Side-chain swaps in a minibinder against a Caenorhabditis SXP/RAL-2 family protein

The surface covered by the binder was mostly helical, a patch of exposed hydrophobic side chains bordered by basic and polar residues and a short loop. It belonged to a Caenorhabditis SXP/RAL-2 family protein containing an Ani s 5-like cation-binding domain. Every verdict on binding here came from a prediction, and the structures too were computed rather than measured.

Target sequence: MIRNITIASLVLCAFVSTQRAPSTEVIDKILGSAETKTIEQINKEIDRLVEKLDDKTRQEHKAWKLKVEKDERERKSRIFKVLPKLSTRTQQKLIRIVMTQQNQTLSVGEKERILRHISTSMDNNTKVELARFLTDKDLFSLIY

Starting minibinder, 72 residues: SFIEELKEILDEAFENGLSKEDIMKVMEEVFFMGFDHLLEVSENGEKTDEEIDELLEKYAELMKGAYEKLNS

Structure prediction before any mutation:
Amino acid sequence: MIRNITIASLVLCAFVSTQRAPSTEVIDKILGSAETKTIEQINKEIDRLVEKLDDKTRQEHKAWKLKVEKDERERKSRIFKVLPKLSTRTQQKLIRIVMTQQNQTLSVGEKERILRHISTSMDNNTKVELARFLTDKDLFSLIY
Amino acid sequence: SFIEELKEILDEAFENGLSKEDIMKVMEEVFFMGFDHLLEVSENGEKTDEEIDELLEKYAELMKGAYEKLNS
């Protein structure tokens, strides 16, 4: 469920920023195989579709990609500032979460399974420490 | 080693009399460089989870040391 919502959000956000909605068939095709693909593969599929559109749409898509990159840098900066406030065990878990999110060799399904395992294996103290400073969006995003 | 190179970057920033804000920027860049190294090592598949945790601990100690020095 989380991976499908995340991928649908990625596709919709990419096209909503351009004021052109992709057809239901295009959305279904991307979503129907999304869990076996890396985020890089999904982004390339979106890029190919956007290239066939008008110049204004292509420029808006490029601006959206730059915004996503900026938002990721800002998220990593927030994580950097939080790390010294965490115990060593919690730091290790947080870095493992971010490494999983950034790993370009993992499919969306693999990332989701690994993140779920990390989440279920954390002791209560680790969960409480992370919840003080970070949101579920910070911790479980699959779009990077 | 790469971690020793990162320590040298941090040491130079403190020695050059940079503002606290500028030292924080250097520390953040060092964090990203260490994170990228951890990610590359993980993606290459040659190290166990334990070996990666040991490297992570070394990077965490480097950053903790820099943070403590900045706030002393």

The binder met the target with its second and third helices. Each design was made from the running best, initially this starting sequence, and compared with it.

1. D49N replaced an aspartate in helix 3 whose backbone hydrogen-bonded to target Arg96. Predicted affinity fell sharply, and the binder could not be placed reliably. The swap removed a negative charge near an arginine, but a backbone bond should have survived it, so the contacts did not explain the result.

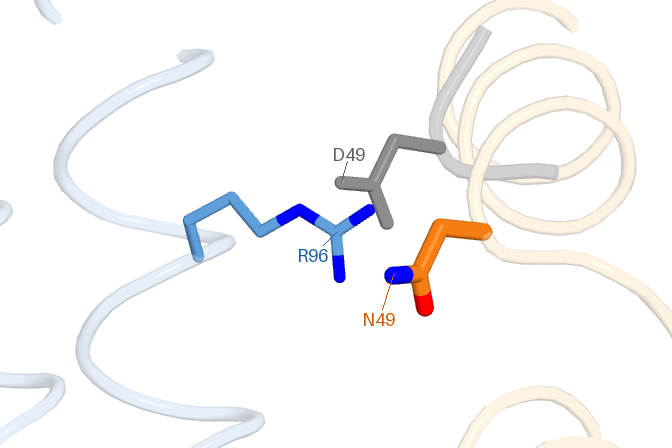
D49N beside target Arg96, with the old side chain in gray, the new one in orange and the target's residues in blue. The close-ups each come from a single predicted structure, whose polar contacts are dashed; only those that persist from model to model count as bonds in the text.

2. F32K+D53E changed a helix 2 phenylalanine lying against target Lys76 and a helix 3 aspartate salt-bridged to target Arg96. This was a much poorer predicted binder, with no dependable pose. Lysine may have been repelled by Lys76, or the longer glutamate may have misaligned the salt bridge.

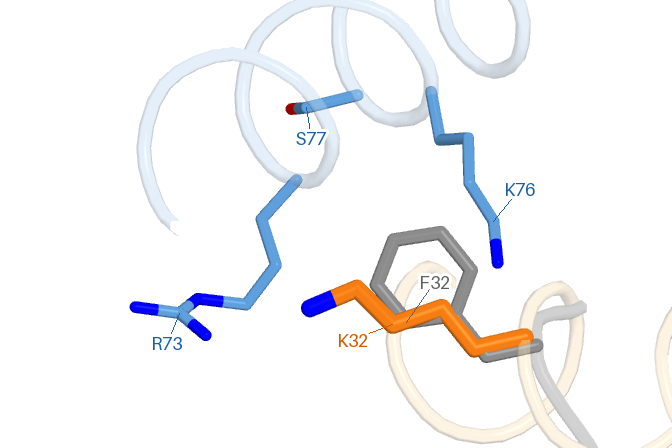
F32K overlaid on the earlier design's pose, with target Arg73, Lys76 and Ser77.

3. L38Y+L56E replaced two leucines, the first touching target Met99 and the second target Gln92 and Ile95. The pair was predicted to impair binding severely, and the arrangement of the complex became uncertain. Burying a carboxylate against isoleucine would be costly, although a bulky tyrosine crowding Met99 was also a possible cause.

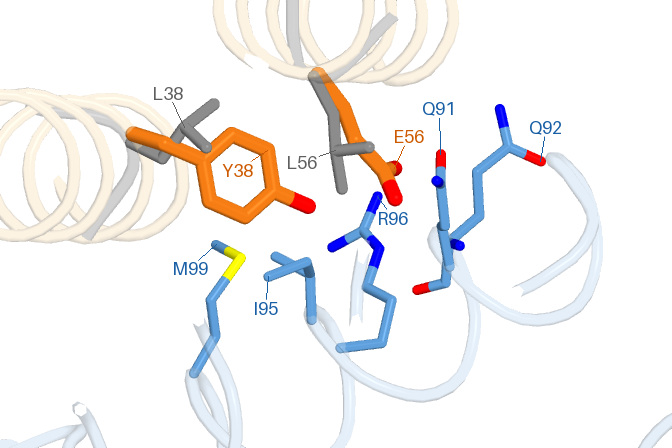
L38Y+L56E overlaid on the earlier pose, with target Gln92, Ile95 and Met99.

4. M27F+F31V+E57N altered binder Met27, which touched target Phe80, and Phe31, which sat against target Phe80, Leu83 and Ile95. Binder Glu57 had only grazed target Gln92. Predicted affinity decreased greatly, and no convincing complex emerged. Enlarging one side chain while shrinking its neighbor may have spoiled the fit around Phe80, even though both stayed hydrophobic.

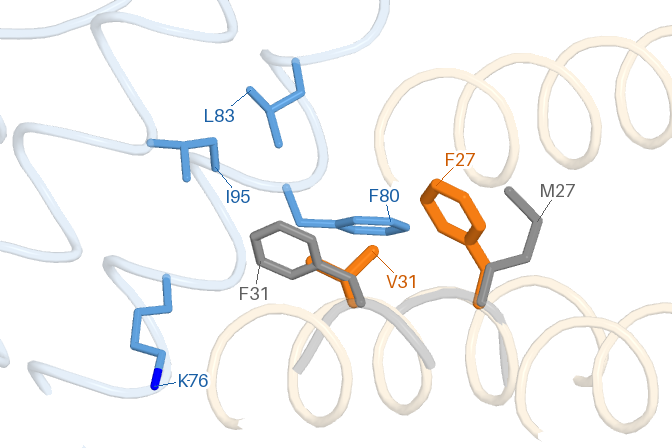
M27F+F31V superimposed on the earlier pose, with target Phe80, Leu83 and Ile95.

5. S42F+L56H swapped a serine just within reach of target Met99 and Asn103, along with the leucine against target Gln92 and Ile95. The design was a far poorer predicted binder and had no trustworthy pose. Histidine may have been too polar to cover Ile95, or the rigid phenylalanine too large for its site.

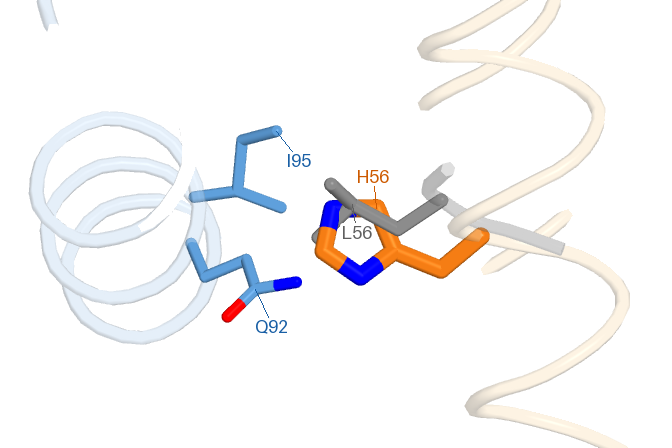
L56H beside target Gln92 and Ile95.

6. E28D+D49Y shortened a glutamate that hydrogen-bonded to target Ser77 and touched Phe80, and replaced the aspartate next to target Arg96. Predicted affinity dropped steeply, leaving the binder's position unresolved. With one methylene fewer, aspartate might not have reached Ser77, while tyrosine brought bulk and no charge to the region of Arg96.

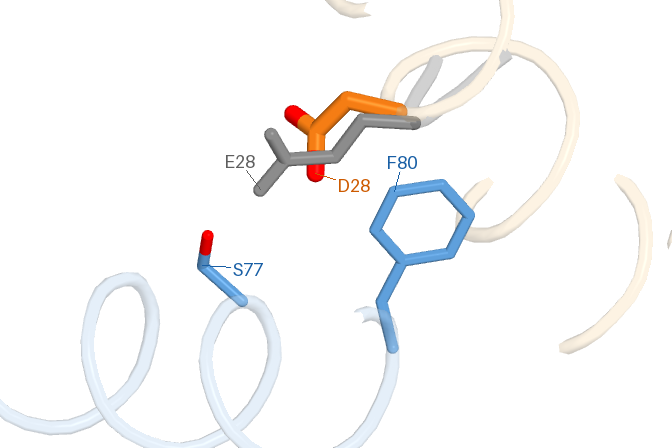
E28D overlaid on the earlier pose, with target Ser77 and Phe80.

7. M24F+E43Q+G65K changed a methionine against target Phe80, a glutamate that touched target Asn103 and Thr105 and hydrogen-bonded to the Gln104 backbone, and a glycine with no steady target contact. Predicted affinity rose, and this became the running best. Binder Phe24 reached target Lys81 as well as Phe80, Gln43 kept the loop contacts, and Lys65 stayed off the interface. Binder Glu28 lost its close packing with target Ser77. The broader aromatic surface may have helped, as may removing a flexible glycine from helix 3, but the effects were not separated.

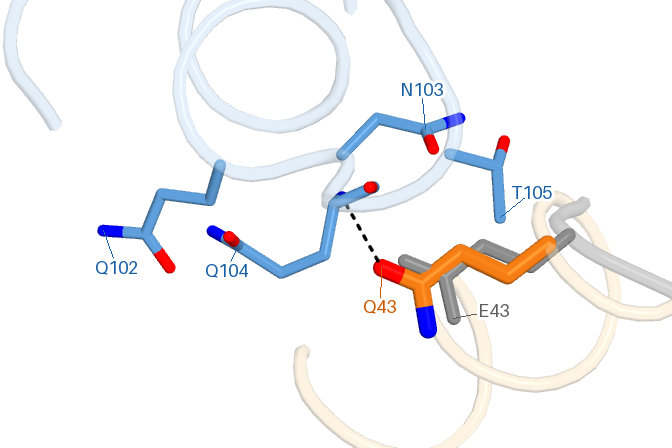
E43Q with target Gln102, Asn103, Gln104 and Thr105.

8. F32I+L39A exchanged the phenylalanine against target Lys76 and a leucine touching target Met99, Gln102 and Asn103. A large decrease in predicted affinity followed, without a reliable model of the complex. Both swaps trimmed hydrophobic surface from helix 2, which probably loosened its fit.

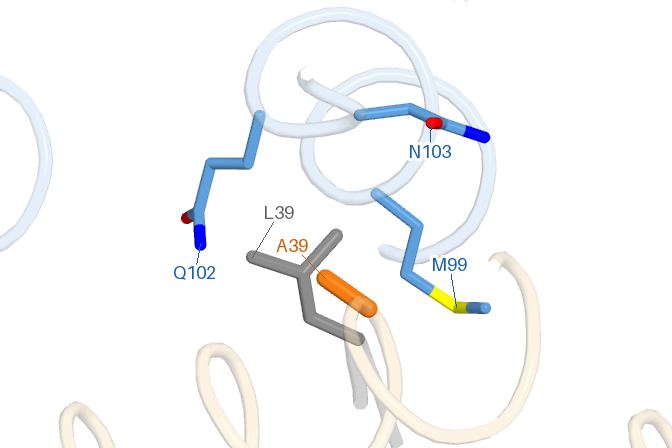
L39A with target Met99, Gln102 and Asn103.

9. F24N+L39Y+D53Q replaced the ring against target Phe80 and Lys81, the leucine by target Met99, Gln102 and Asn103, and the aspartate paired with target Arg96. Together they were predicted to impair binding badly. No pose was dependable enough to inspect, so lost hydrophobic contact, crowding by tyrosine and the missing salt bridge all remained candidates.

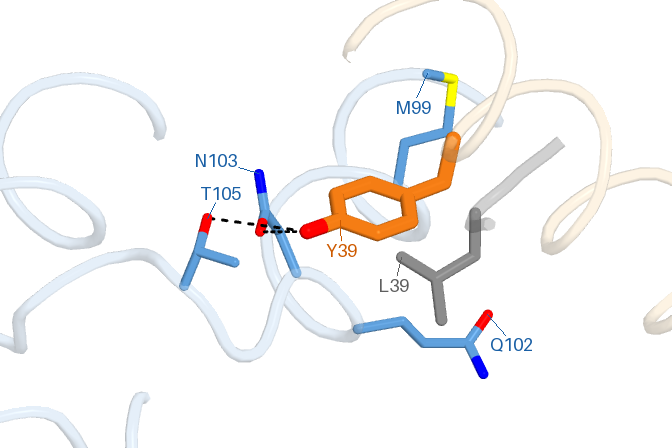
L39Y with target Met99, Gln102, Asn103 and Thr105.

10. F24Q+S42L+D53Q again changed the ring on target Phe80 and Lys81 and the partner of target Arg96, plus the serine skimming target Met99 and Asn103. Predicted affinity fell a long way, and the binder had no settled placement. Like design 9, this one made binder position 24 polar and position 53 neutral, suggesting that one or both changes were costly.

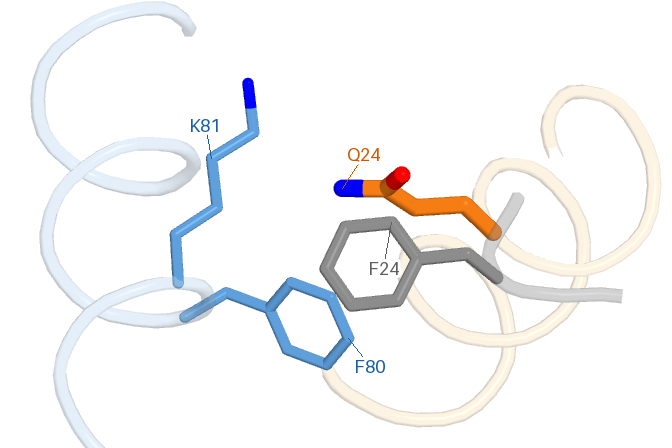
F24Q beside target Phe80 and Lys81.

11. S42Q alone lengthened the helix 2 serine that had scarcely reached target Met99 and Asn103. The result was a better predicted binder and was carried forward. Binder Gln42 rested against Met99 and hydrogen-bonded to Asn103. Glutamine seemed to suit this boundary, offering methylenes to the methionine and an amide to the loop. The phenylalanine and leucine tried here earlier, alongside other swaps, could not have made that side-chain bond.

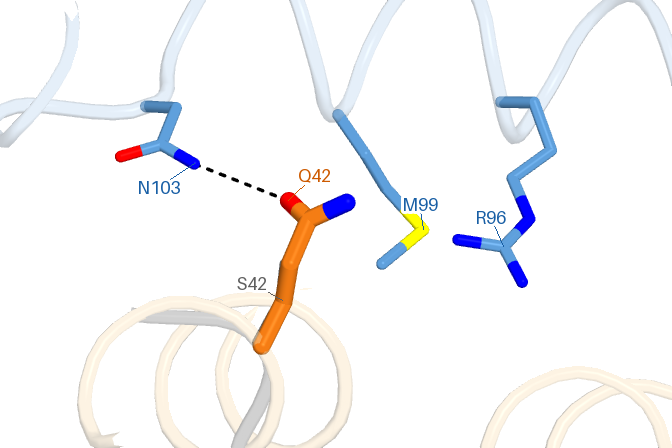
S42Q with target Arg96, Met99 and Asn103.

12. L39F+A60Q enlarged the leucine against target Met99, Gln102 and Asn103 and a helix 3 alanine in marginal contact with target Gln91. Predicted affinity decreased sharply, and the pose was uncertain. Alanine, tyrosine and phenylalanine at binder position 39 had now each accompanied a large loss, hinting that leucine's shape mattered, though none was tested alone.

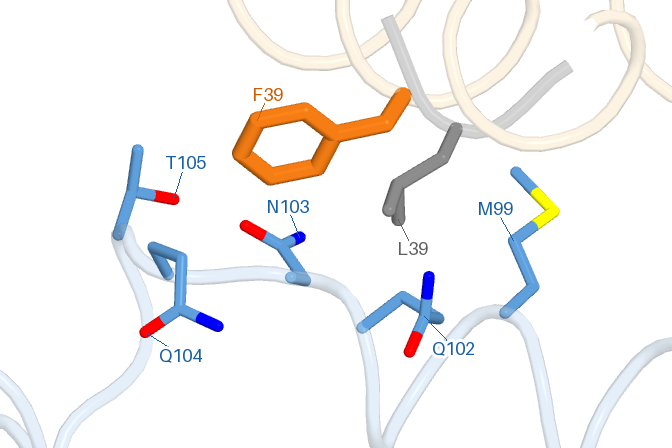
L39F with target Met99, Gln102 and the loop from Asn103 to Thr105.

13. E12N+A60L changed a helix 1 glutamate with no steady target contact and the alanine that brushed target Gln91. The pair was predicted to improve binding and joined the running best. Binder Leu60 lay against target Gln91 and Gln92, while Asn12 stayed clear. Binder Phe31, Phe35 and Leu56 gained contacts with target Lys76, Ile95 and Arg96, respectively, and binder Asp49 lost its backbone bond to Arg96. Leucine filling spare room was the likeliest explanation, though a contribution from E12N could not be excluded.

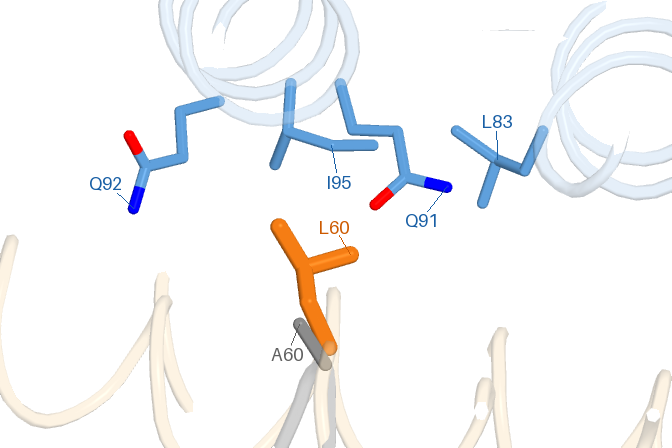
A60L with target Leu83, Gln91, Gln92 and Ile95.

14. N44K+D49N+K69R altered two residues without steady target contacts and binder Asp49, which at this stage formed a salt bridge with target Arg96. Predicted affinity was essentially unchanged, and the swaps were not kept. Binder Asn49 hydrogen-bonded to Arg96, perhaps standing in for the ion pair. The contrast with design 1 suggested that the cost of D49N depended on the surrounding sequence.

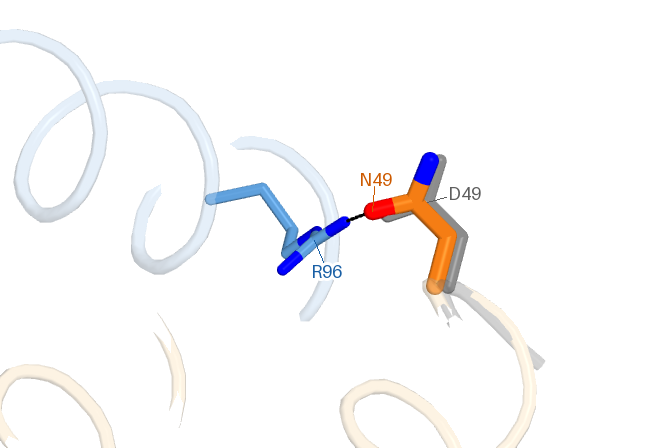
D49N beside target Arg96.

15. F31H+I52L replaced the phenylalanine touching target Lys76, Phe80, Leu83 and Ile95 and an isoleucine that only grazed target Arg96 and Met99. Predicted affinity increased, giving a new running best. Binder His31 kept only the Phe80 contact, and Leu52 settled against Met99. Binder Phe32 and Phe35 now met Phe80, whereas Met27 left it and Phe24 left both it and target Lys81. Repacking around Phe80 and better coverage of Met99 may have outweighed the lost contacts, but neither swap was isolated.

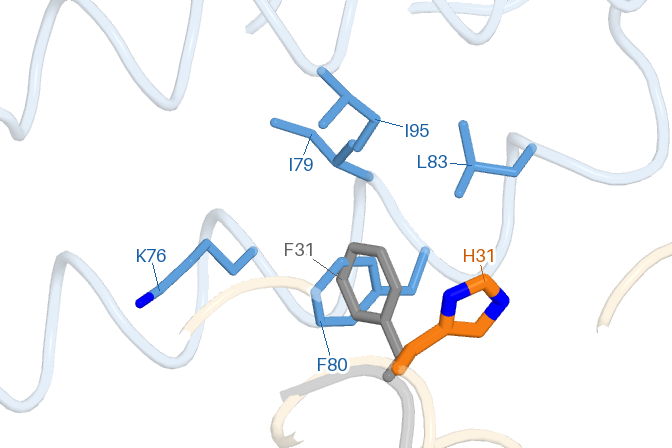
F31H with target Lys76, Phe80, Leu83 and Ile95.

16. F32I+L52I changed the ring now spanning target Arg73, Lys76, Ser77 and Phe80, and reverted the leucine against target Met99. This was a much poorer predicted binder. Binder Ile32 retained only Phe80, and Ile52 hardly reached target Arg96 or Met99. Binder Glu28 lost its hydrogen bond to Ser77. New contacts elsewhere with target Lys81, Leu83 and Ile95 apparently did not compensate. Isoleucine, which branches close to the backbone, probably lacked the reach or shape for these sites.

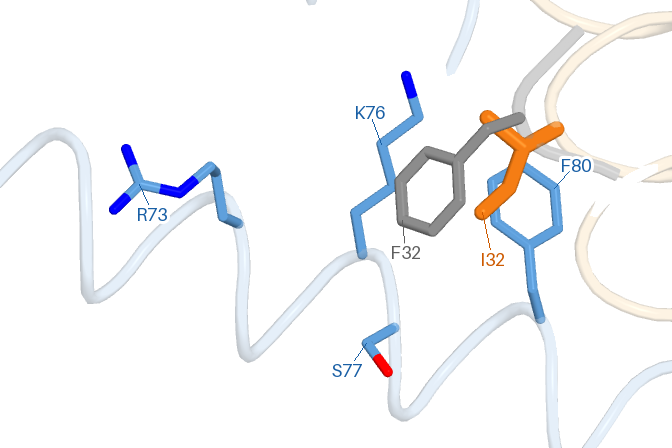
F32I with target Arg73, Lys76, Ser77 and Phe80.

17. Q42R+L60P+Y67F swapped the glutamine engaging target Met99 and Asn103, the leucine on target Gln91 and Gln92, and a tyrosine against target Pro84. Predicted affinity fell heavily, and no credible pose was found. Proline was the obvious suspect because it disrupts a helix's backbone hydrogen bonds, but the added positive charge or lost hydroxyl could also have mattered.

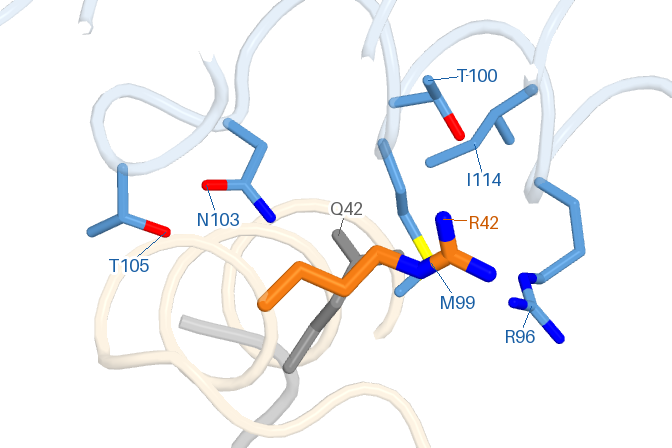
Q42R superimposed on the earlier pose, with target Arg96, Met99, Thr100 and Asn103.

18. H31M+F35L replaced the histidine on target Phe80 and a phenylalanine touching target Lys76, Phe80, Ile95, Val98, Met99 and Gln102. The swaps were predicted to impair binding and were dropped. Binder Met31 touched Phe80 and Ile95, but Leu35 reached only Val98. Binder Phe32 withdrew from target Ser77 and Phe80, and binder Asp36 lost its salt bridge with Lys76, although Phe24 and Glu28 regained earlier contacts. Losing the central ring probably left a gap that leucine could not fill.

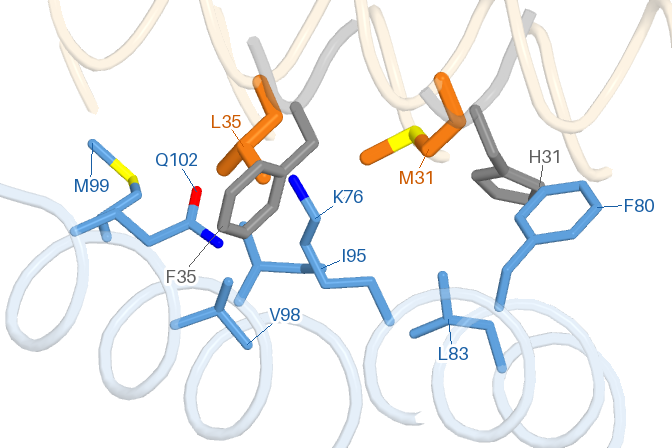
H31M+F35L with target Lys76, Phe80, Ile95, Val98, Met99 and Gln102.

The best overall was design 15, a far better predicted binder than the start. It carried E12N+M24F+F31H+S42Q+E43Q+I52L+A60L+G65K.

Final sequence: SFIEELKEILDNAFENGLSKEDIFKVMEEVHFMGFDHLLEVQQNGEKTDEELDELLEKYLELMKKAYEKLNS

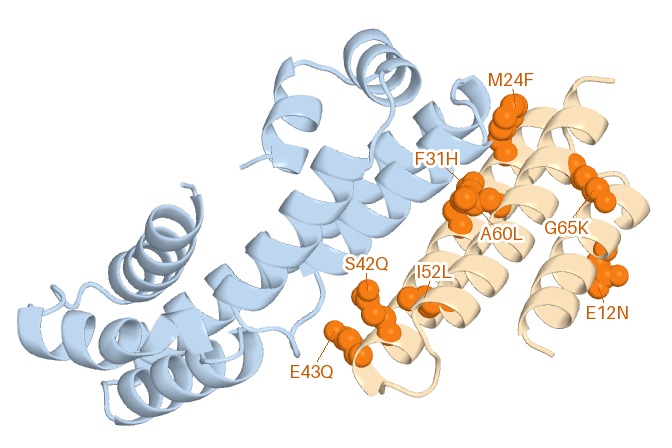
The whole final complex, with the target in pale blue, the binder in pale orange and side chains that differ from the start as orange spheres.

The predictions favored an aromatic center on helix 2, with binder Phe32 and Phe35 joined by His31 around target Phe80, and Phe35 extending to target Ile95, Val98 and Met99. Leucines suited the neighboring surface: binder positions 38, 39 and 52 surrounded target Met99, while 56 and 60 covered the target helix from Gln91 to Arg96.

At the rim, the favored design had acidic residues facing basic ones, with binder Asp36 at target Lys76 and binder Asp49 and Asp53 at target Arg96. Long polar side chains supplied hydrogen bonds, from binder Glu28, Gln42 and Gln43 to target Ser77, Asn103 and the Gln104 backbone, respectively.

The predictions disfavored giving up the rings at binder positions 32 and 35, resizing Leu39, putting polar residues at 56, altering Asp53 or introducing proline into helix 3. Those cautions all rested on combined swaps, and glutamine at 42 was the only predicted gain traced to a single change.